# Nanobody design against a TIGR04540 family protein

The target is a TIGR04540 family protein from Lachnospiraceae, and the binder is a 126-residue nanobody.

Target sequence: MKYRTYCKNQRDVAFVINGIIDKYWCGKLSEKEMKEDILTLYENNKEKLFKDGQFTKIIQQQCGKKRINVISQILKNKLEKLE

Starting nanobody: QVQLVESGGGSVQAGGSLRLSCAASGNIDSLNSMGWFRQAPGKEREGVAALNRGNGLTYYADSVKGRFTVSLDNAKNTVYLQMNSLKPEDTALYYCAAGTGIIVSSNFKVSGFDYWGQGTQVTVSA

The predicted pose of the binder on its target:
């Protein structure tokens, strides 16, 4: 169920990211579905995810390096020019 | 503590190549991003090229894309900047930088990096 595409704060975004990635890792989402959900979350919440060309410290801490690196790959082309 | 030591700077004619090296030592396991900045006289320090150590993605300023290549040798904990087709505009003091943040964009900033080398001069004559 798609409960939220717009999140209240950085911790809420991190919670949604973790749910998406964990469902993919346990086989409950296809790679295509996982990528689509991450792209939608990015488009609706990008100012909560990034600062100075990097993930925010809260997102990095809450999601962990492994999930963040997956997201970085999915978003590579979207993020190349991010301020 | 992390220490960064640059080498490989020098003088070269336009069109030439140089390869910069930056050896990292100390508590380097926490470093997630490494790269290069430069500062020309009278200008602000700007990002040149950087990489994410965890997934190998690389990021380049538009002014150097296609000419410069950043790479990492994990065995030596050394990041390189291969600079080809050098232009007089590339003349600057080049700094190695590293940090715990995870870089995602070619628009990376000085504020995103925690550790810095002393810099190595690159001079490109017409």

The site combines a target loop (F50, D52, G53, Q54, F55) with helical residues including Q60, K65, I68, N69 and K76. Initially, the binder's CDR3 pairs backbone to backbone with the loop, while CDR2 lies along a helix.

All structures and binding effects are computed, not measured. Numbering is sequential along each chain, with no antibody scheme, and residues below belong to the binder unless marked as the target's. Each candidate is compared with the parent sequence, the best design so far.

## 1. Positions 55 and 107

Bearing N to Y at position 55 and N to D at position 107, the nanobody is predicted to bind less strongly. In CDR2, Y55 rests against target N69 as the asparagine did, but nearby N52 loses its hydrogen bond to that residue. D107 stays peripheral. New contacts from Y59 and T100 apparently do not compensate.

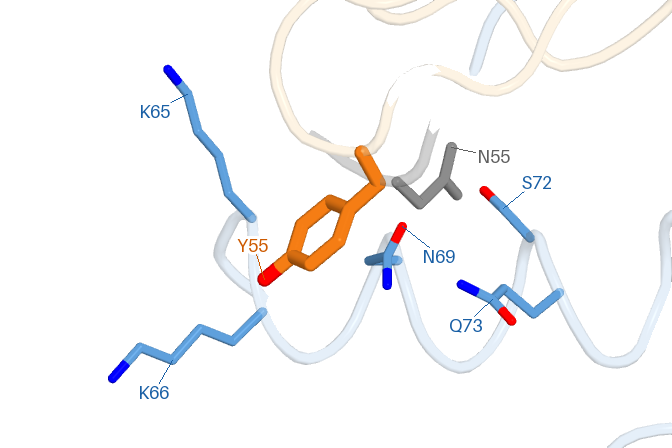
N to Y at position 55 near target N69 and S72, with the old side chain gray, the new one orange and target residues blue. In every panel, a dashed line is a polar contact in that particular model; a bond that most other predictions lack is treated as absent in the text.

## 2. Positions 32 and 111

N to D at position 32, with S to K at position 111: a better binder, by prediction. In CDR1, D32 turns a hydrogen bond with target K65 into a salt bridge, a plausible gain from matched charges. K111 gives up the serine's hydrogen bond to target D52, whose backbone now pairs with K109. Both replacements carry forward.

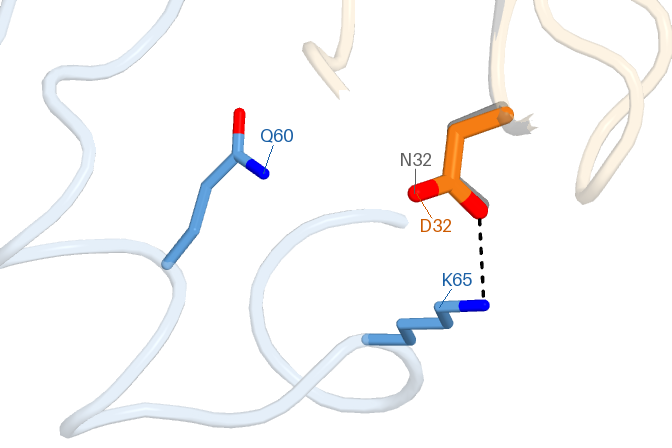
N to D at position 32, with target Q60 and K65.

## 3. Positions 55 and 113

The binder is modified through N to Y at position 55 and F to Y at position 113, and its predicted affinity falls sharply. No reliable complex emerges. The parent's N55 hydrogen-bonds to target N69 and S72, an arrangement a bulky ring may not reproduce.

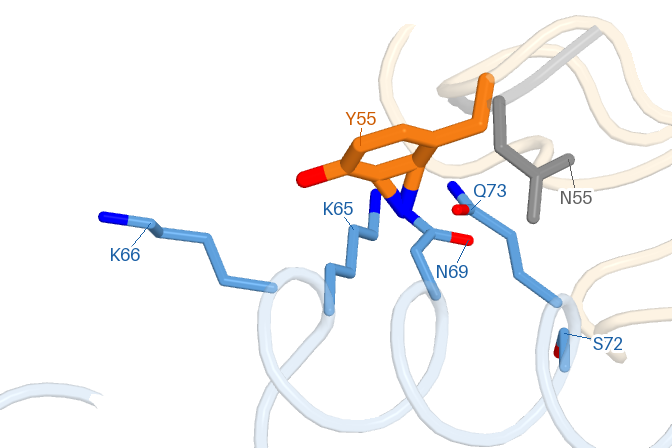
N to Y at position 55, with target N69, S72 and Q73.

## 4. Positions 30 and 59

With S to G at position 30 and Y to W at position 59, the candidate is expected to bind less strongly. Position 30 remains marginal. The larger W59 gains packing against target K76, L79 and E80, but T100 and I102 lose contacts with target Q60, suggesting a poor trade.

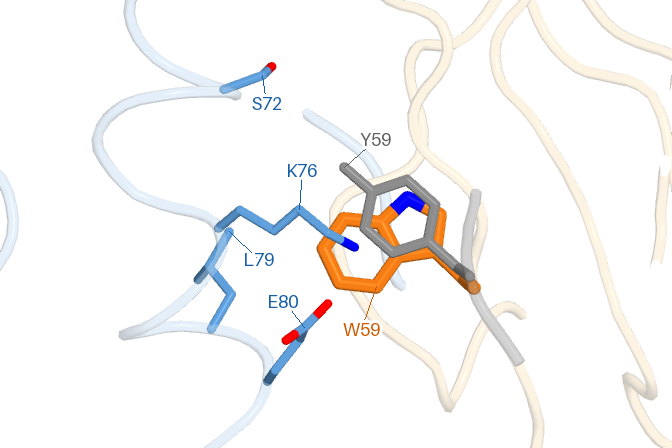
Y to W at position 59, with target K76, L79 and E80.

## 5. Positions 59, 100, 101 and 106

Y to E at position 59, T to Q at 100, G to Q at 101 and S to Y at 106: a much worse binder, by prediction. Its placement is uncertain. The glutamines may crowd CDR3 where the T100 backbone bonds to target Q60.

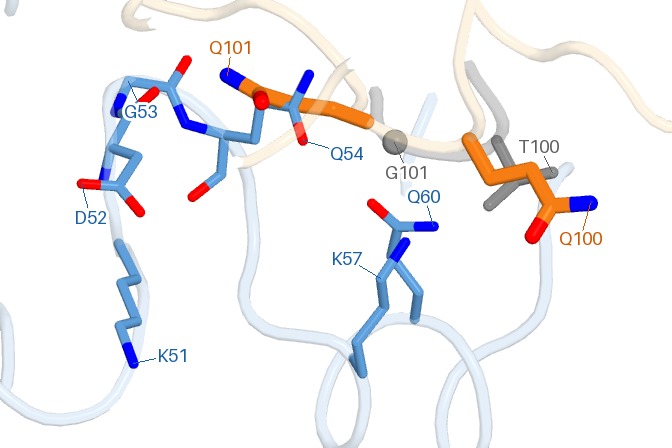
G to Q at position 101 and T to Q at 100, laid onto the parent's pose near target Q54 and Q60.

## 6. Positions 54 and 106

Through G to D at position 54 and S to G at position 106, computed affinity rises. D54 offers a carboxylate to the amide of target N69, making a hydrogen bond that glycine lacked, and N55 gains a bond to the same residue. G106 gives up the serine's bond to target E83. Both replacements enter the parent sequence.

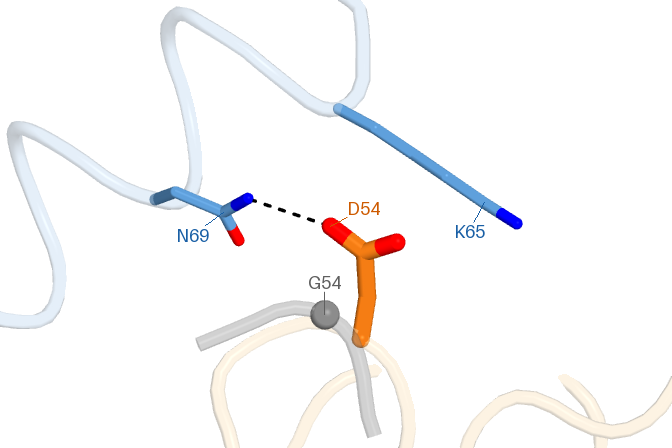
G to D at position 54, with target K65 and N69.

## 7. Positions 32, 99, 102 and 103

Bearing D to N at position 32, G to S at 99, I to Y at 102 and I to V at 103, the nanobody is predicted to bind more strongly. S99 adds a hydrogen bond to target Q54. Y102 keeps the isoleucine's packing against target F55, Q60 and I68, a largely nonpolar patch that may suit a ring, but loses a backbone bond to target Q60. V103 stays marginal, and restoring N32 removes the salt bridge. All four are kept, though their separate contributions are unknown.

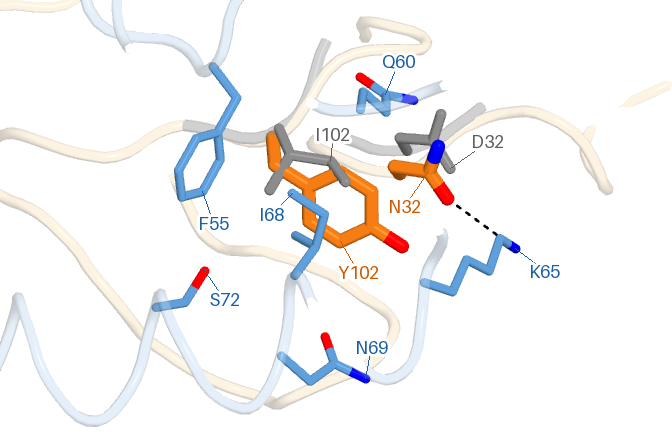
I to Y at position 102 and D to N at 32, with target F55, Q60, K65 and I68.

## 8. Positions 100, 103, 105 and 113

T to N at position 100, V to I at 103, S to P at 105 and F to Y at 113: a far weaker binder in the model. P105 gains packing against target L75 and K76, but backbone bonds from positions 100 and 109 to target Q60 and D52, respectively, disappear. Proline's rigidity may distort CDR3.

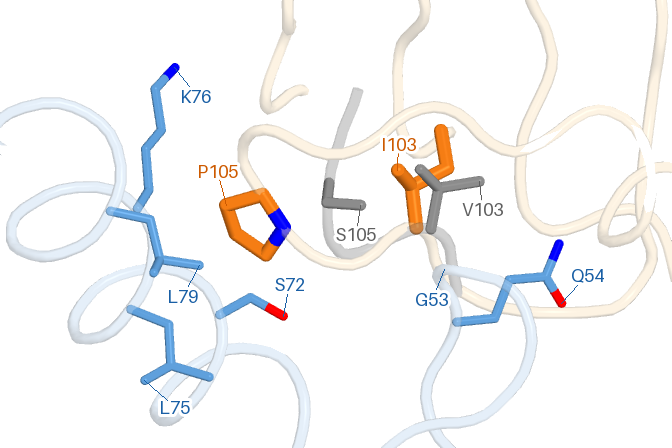
S to P at position 105 and V to I at 103, with target G53, L75 and K76.

## 9. Positions 102 and 113

The binder is altered through Y to M at position 102 and F to V at position 113, and its predicted affinity drops steeply. M102 keeps the backbone pairing with target F55 but no longer packs against it. Position 113 only grazes the target either way, so any effect there may come through loop shape.

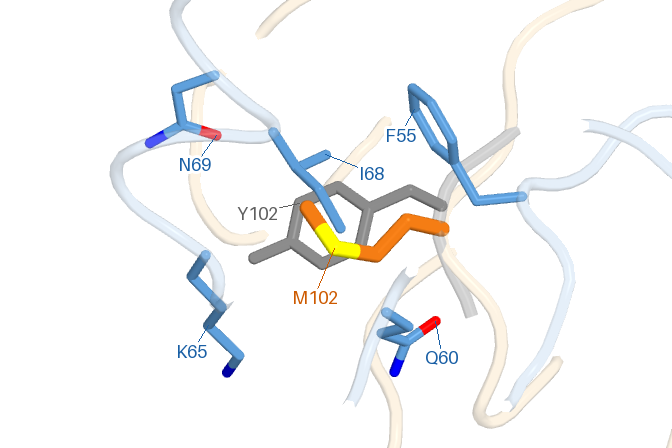
Y to M at position 102, with target F55, Q60 and I68.

## 10. Positions 101 and 112

Carrying G to N at position 101 and G to R at position 112, the candidate is expected to bind far less strongly. Both side chains add contacts, including a salt bridge from R112 to target D52. However, D54 loses its bond to target N69, and framework K65 its salt bridge to target E83. Filling the space beside these glycines may shift the binder.

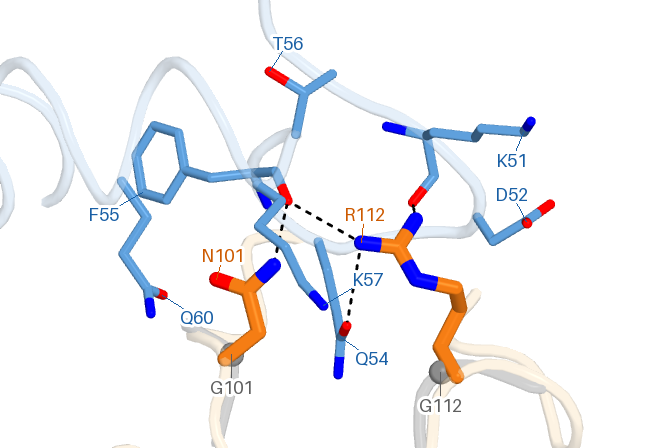
G to R at position 112 and G to N at 101, with target D52, Q54 and F55.

## 11. Positions 32 and 99

N to A at position 32, with S to R at position 99: a much poorer binder, by prediction. No dependable binding geometry is found. Since N32 makes little contact, the likelier cause is a long arginine where serine bonds to target Q54.

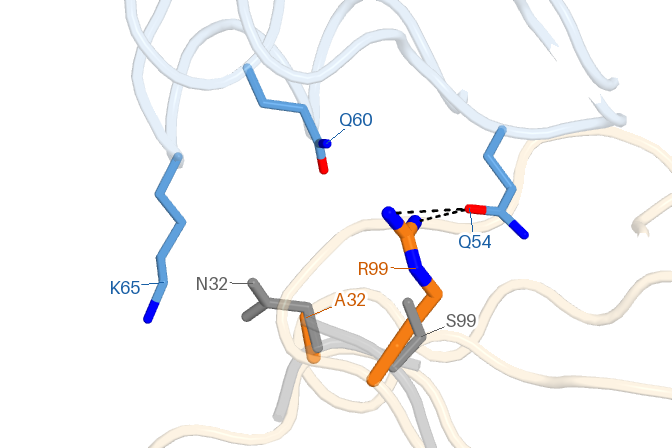
S to R at position 99 and N to A at 32, with target Q54 and Q60.

## 12. Positions 99, 102, 108 and 109

Through S to R at position 99, Y to E at 102, F to I at 108 and K to Y at 109, computed affinity falls greatly. The binder cannot be placed reliably. Besides enlarging position 99, this candidate would put a probably unfavorable charge against target F55 and I68.

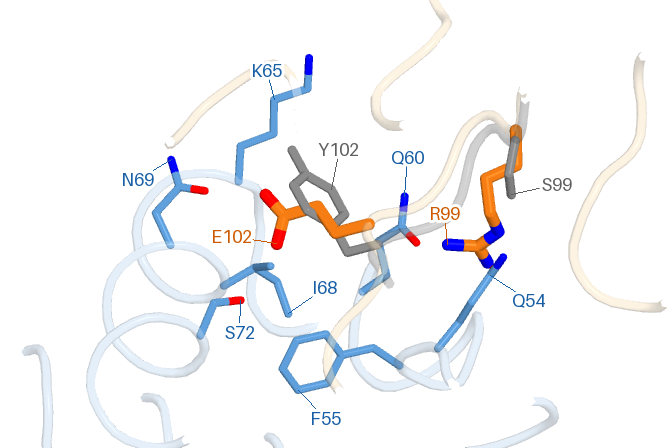
Y to E at position 102 and S to R at 99, laid onto the parent's pose near target Q54, F55 and I68.

## 13. Positions 59 and 107

Bearing Y to K at position 59 and N to A at position 107, the nanobody is predicted to bind much less strongly. K59 loses the tyrosine's packing against target K76, perhaps through charge repulsion, and D54 and T58 lose their hydrogen bonds to the target. A107 newly touches target E83, apparently without compensating.

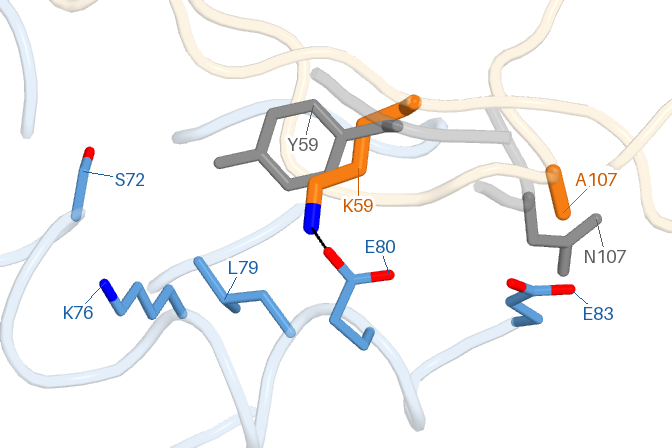
Y to K at position 59 and N to A at 107, with target K76 and E83.

## 14. Positions 55, 99, 102 and 108

N to T at position 55, S to K at 99, Y to F at 102 and F to S at 108: a far worse binder in the model. The complex is too uncertain to interpret, though the parent's bonds from N55 to target N69 and S99 to target Q54 are plausibly disrupted.

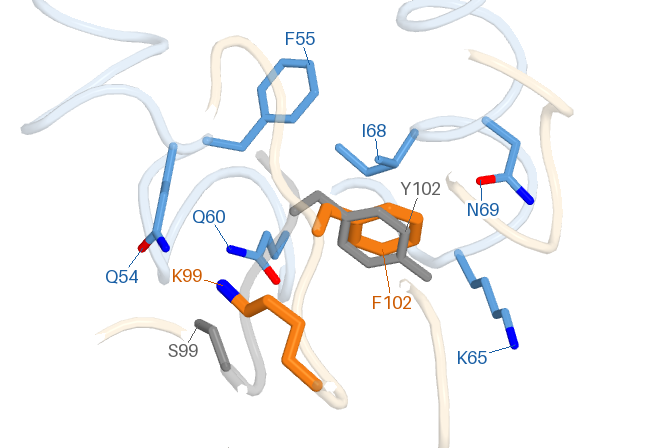
Y to F at position 102 and S to K at 99, with target Q54, F55 and I68.

## 15. Positions 104 and 109

The binder is modified through V to N at position 104 and K to L at position 109, and its predicted affinity falls. L109 preserves the lysine's contacts with target D52. N104 adds a bond to the backbone of target Q54, but its polar amide probably suits target F50 and F55 less well than valine does.

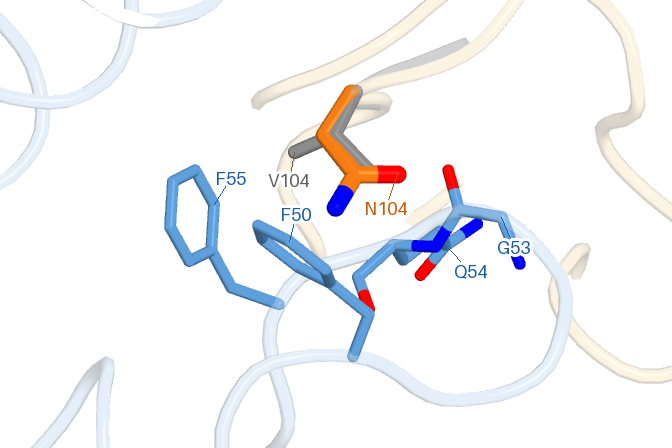
V to N at position 104, with target F50, Q54 and F55.

## 16. Positions 99, 101, 105 and 109

With S to Y at position 99, G to A at 101, S to L at 105 and K to R at 109, the candidate is expected to bind far less strongly. No trustworthy complex results. Every replacement adds bulk, which may keep CDR3 from lying along the target loop.

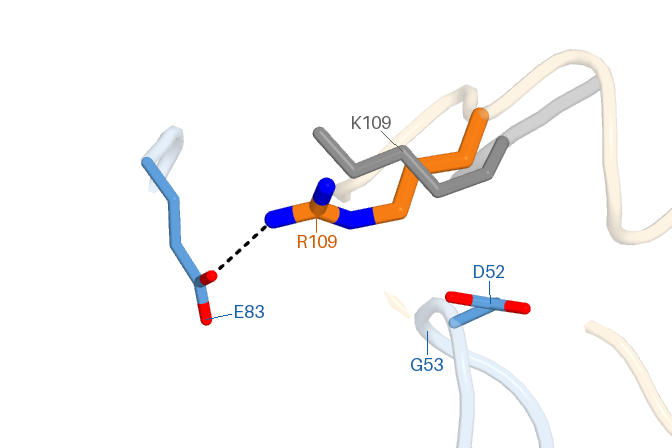
K to R at position 109, with target D52, G53 and E83.

## Final design

The best design is candidate 7: QVQLVESGGGSVQAGGSLRLSCAASGNIDSLNSMGWFRQAPGKEREGVAALNRDNGLTYYADSVKGRFTVSLDNAKNTVYLQMNSLKPEDTALYYCAASTGYVVSGNFKVKGFDYWGQGTQVTVSA

It differs from the start by D54, S99, Y102, V103, G106 and K111. It is predicted to bind far better, with moderate confidence in the modelled interface.

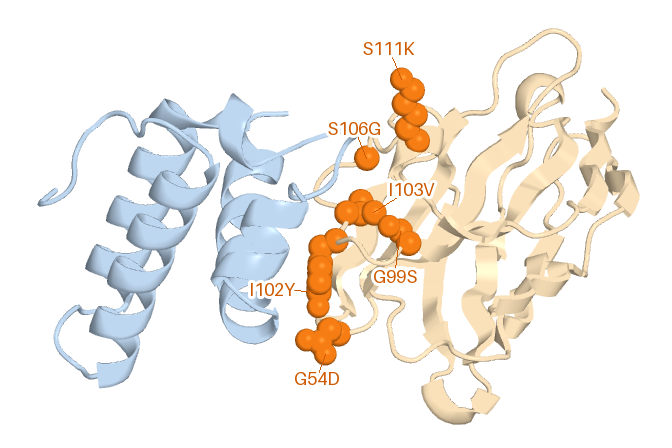
The final complex, with the target pale blue, the binder pale orange and side chains that differ from the start as orange spheres.

## What the target wants

The predictions favor a CDR3 whose backbone pairs with the target loop through positions 102, 104 and 109. They favor tyrosine at 102 against target F55 and I68, nonpolar valine at 104 beside target F50, and a small serine at 99 bonding to target Q54. In CDR2, they favor polar D54 and N55 at target N69, with L57 and Y59 packing against target K76.

They disfavor large residues at 99, replacing the glycines at 101 and 112, and changing N55, Y59 or F113, although these replacements always come with others. Extra local contacts tend not to help when established hydrogen bonds are lost elsewhere.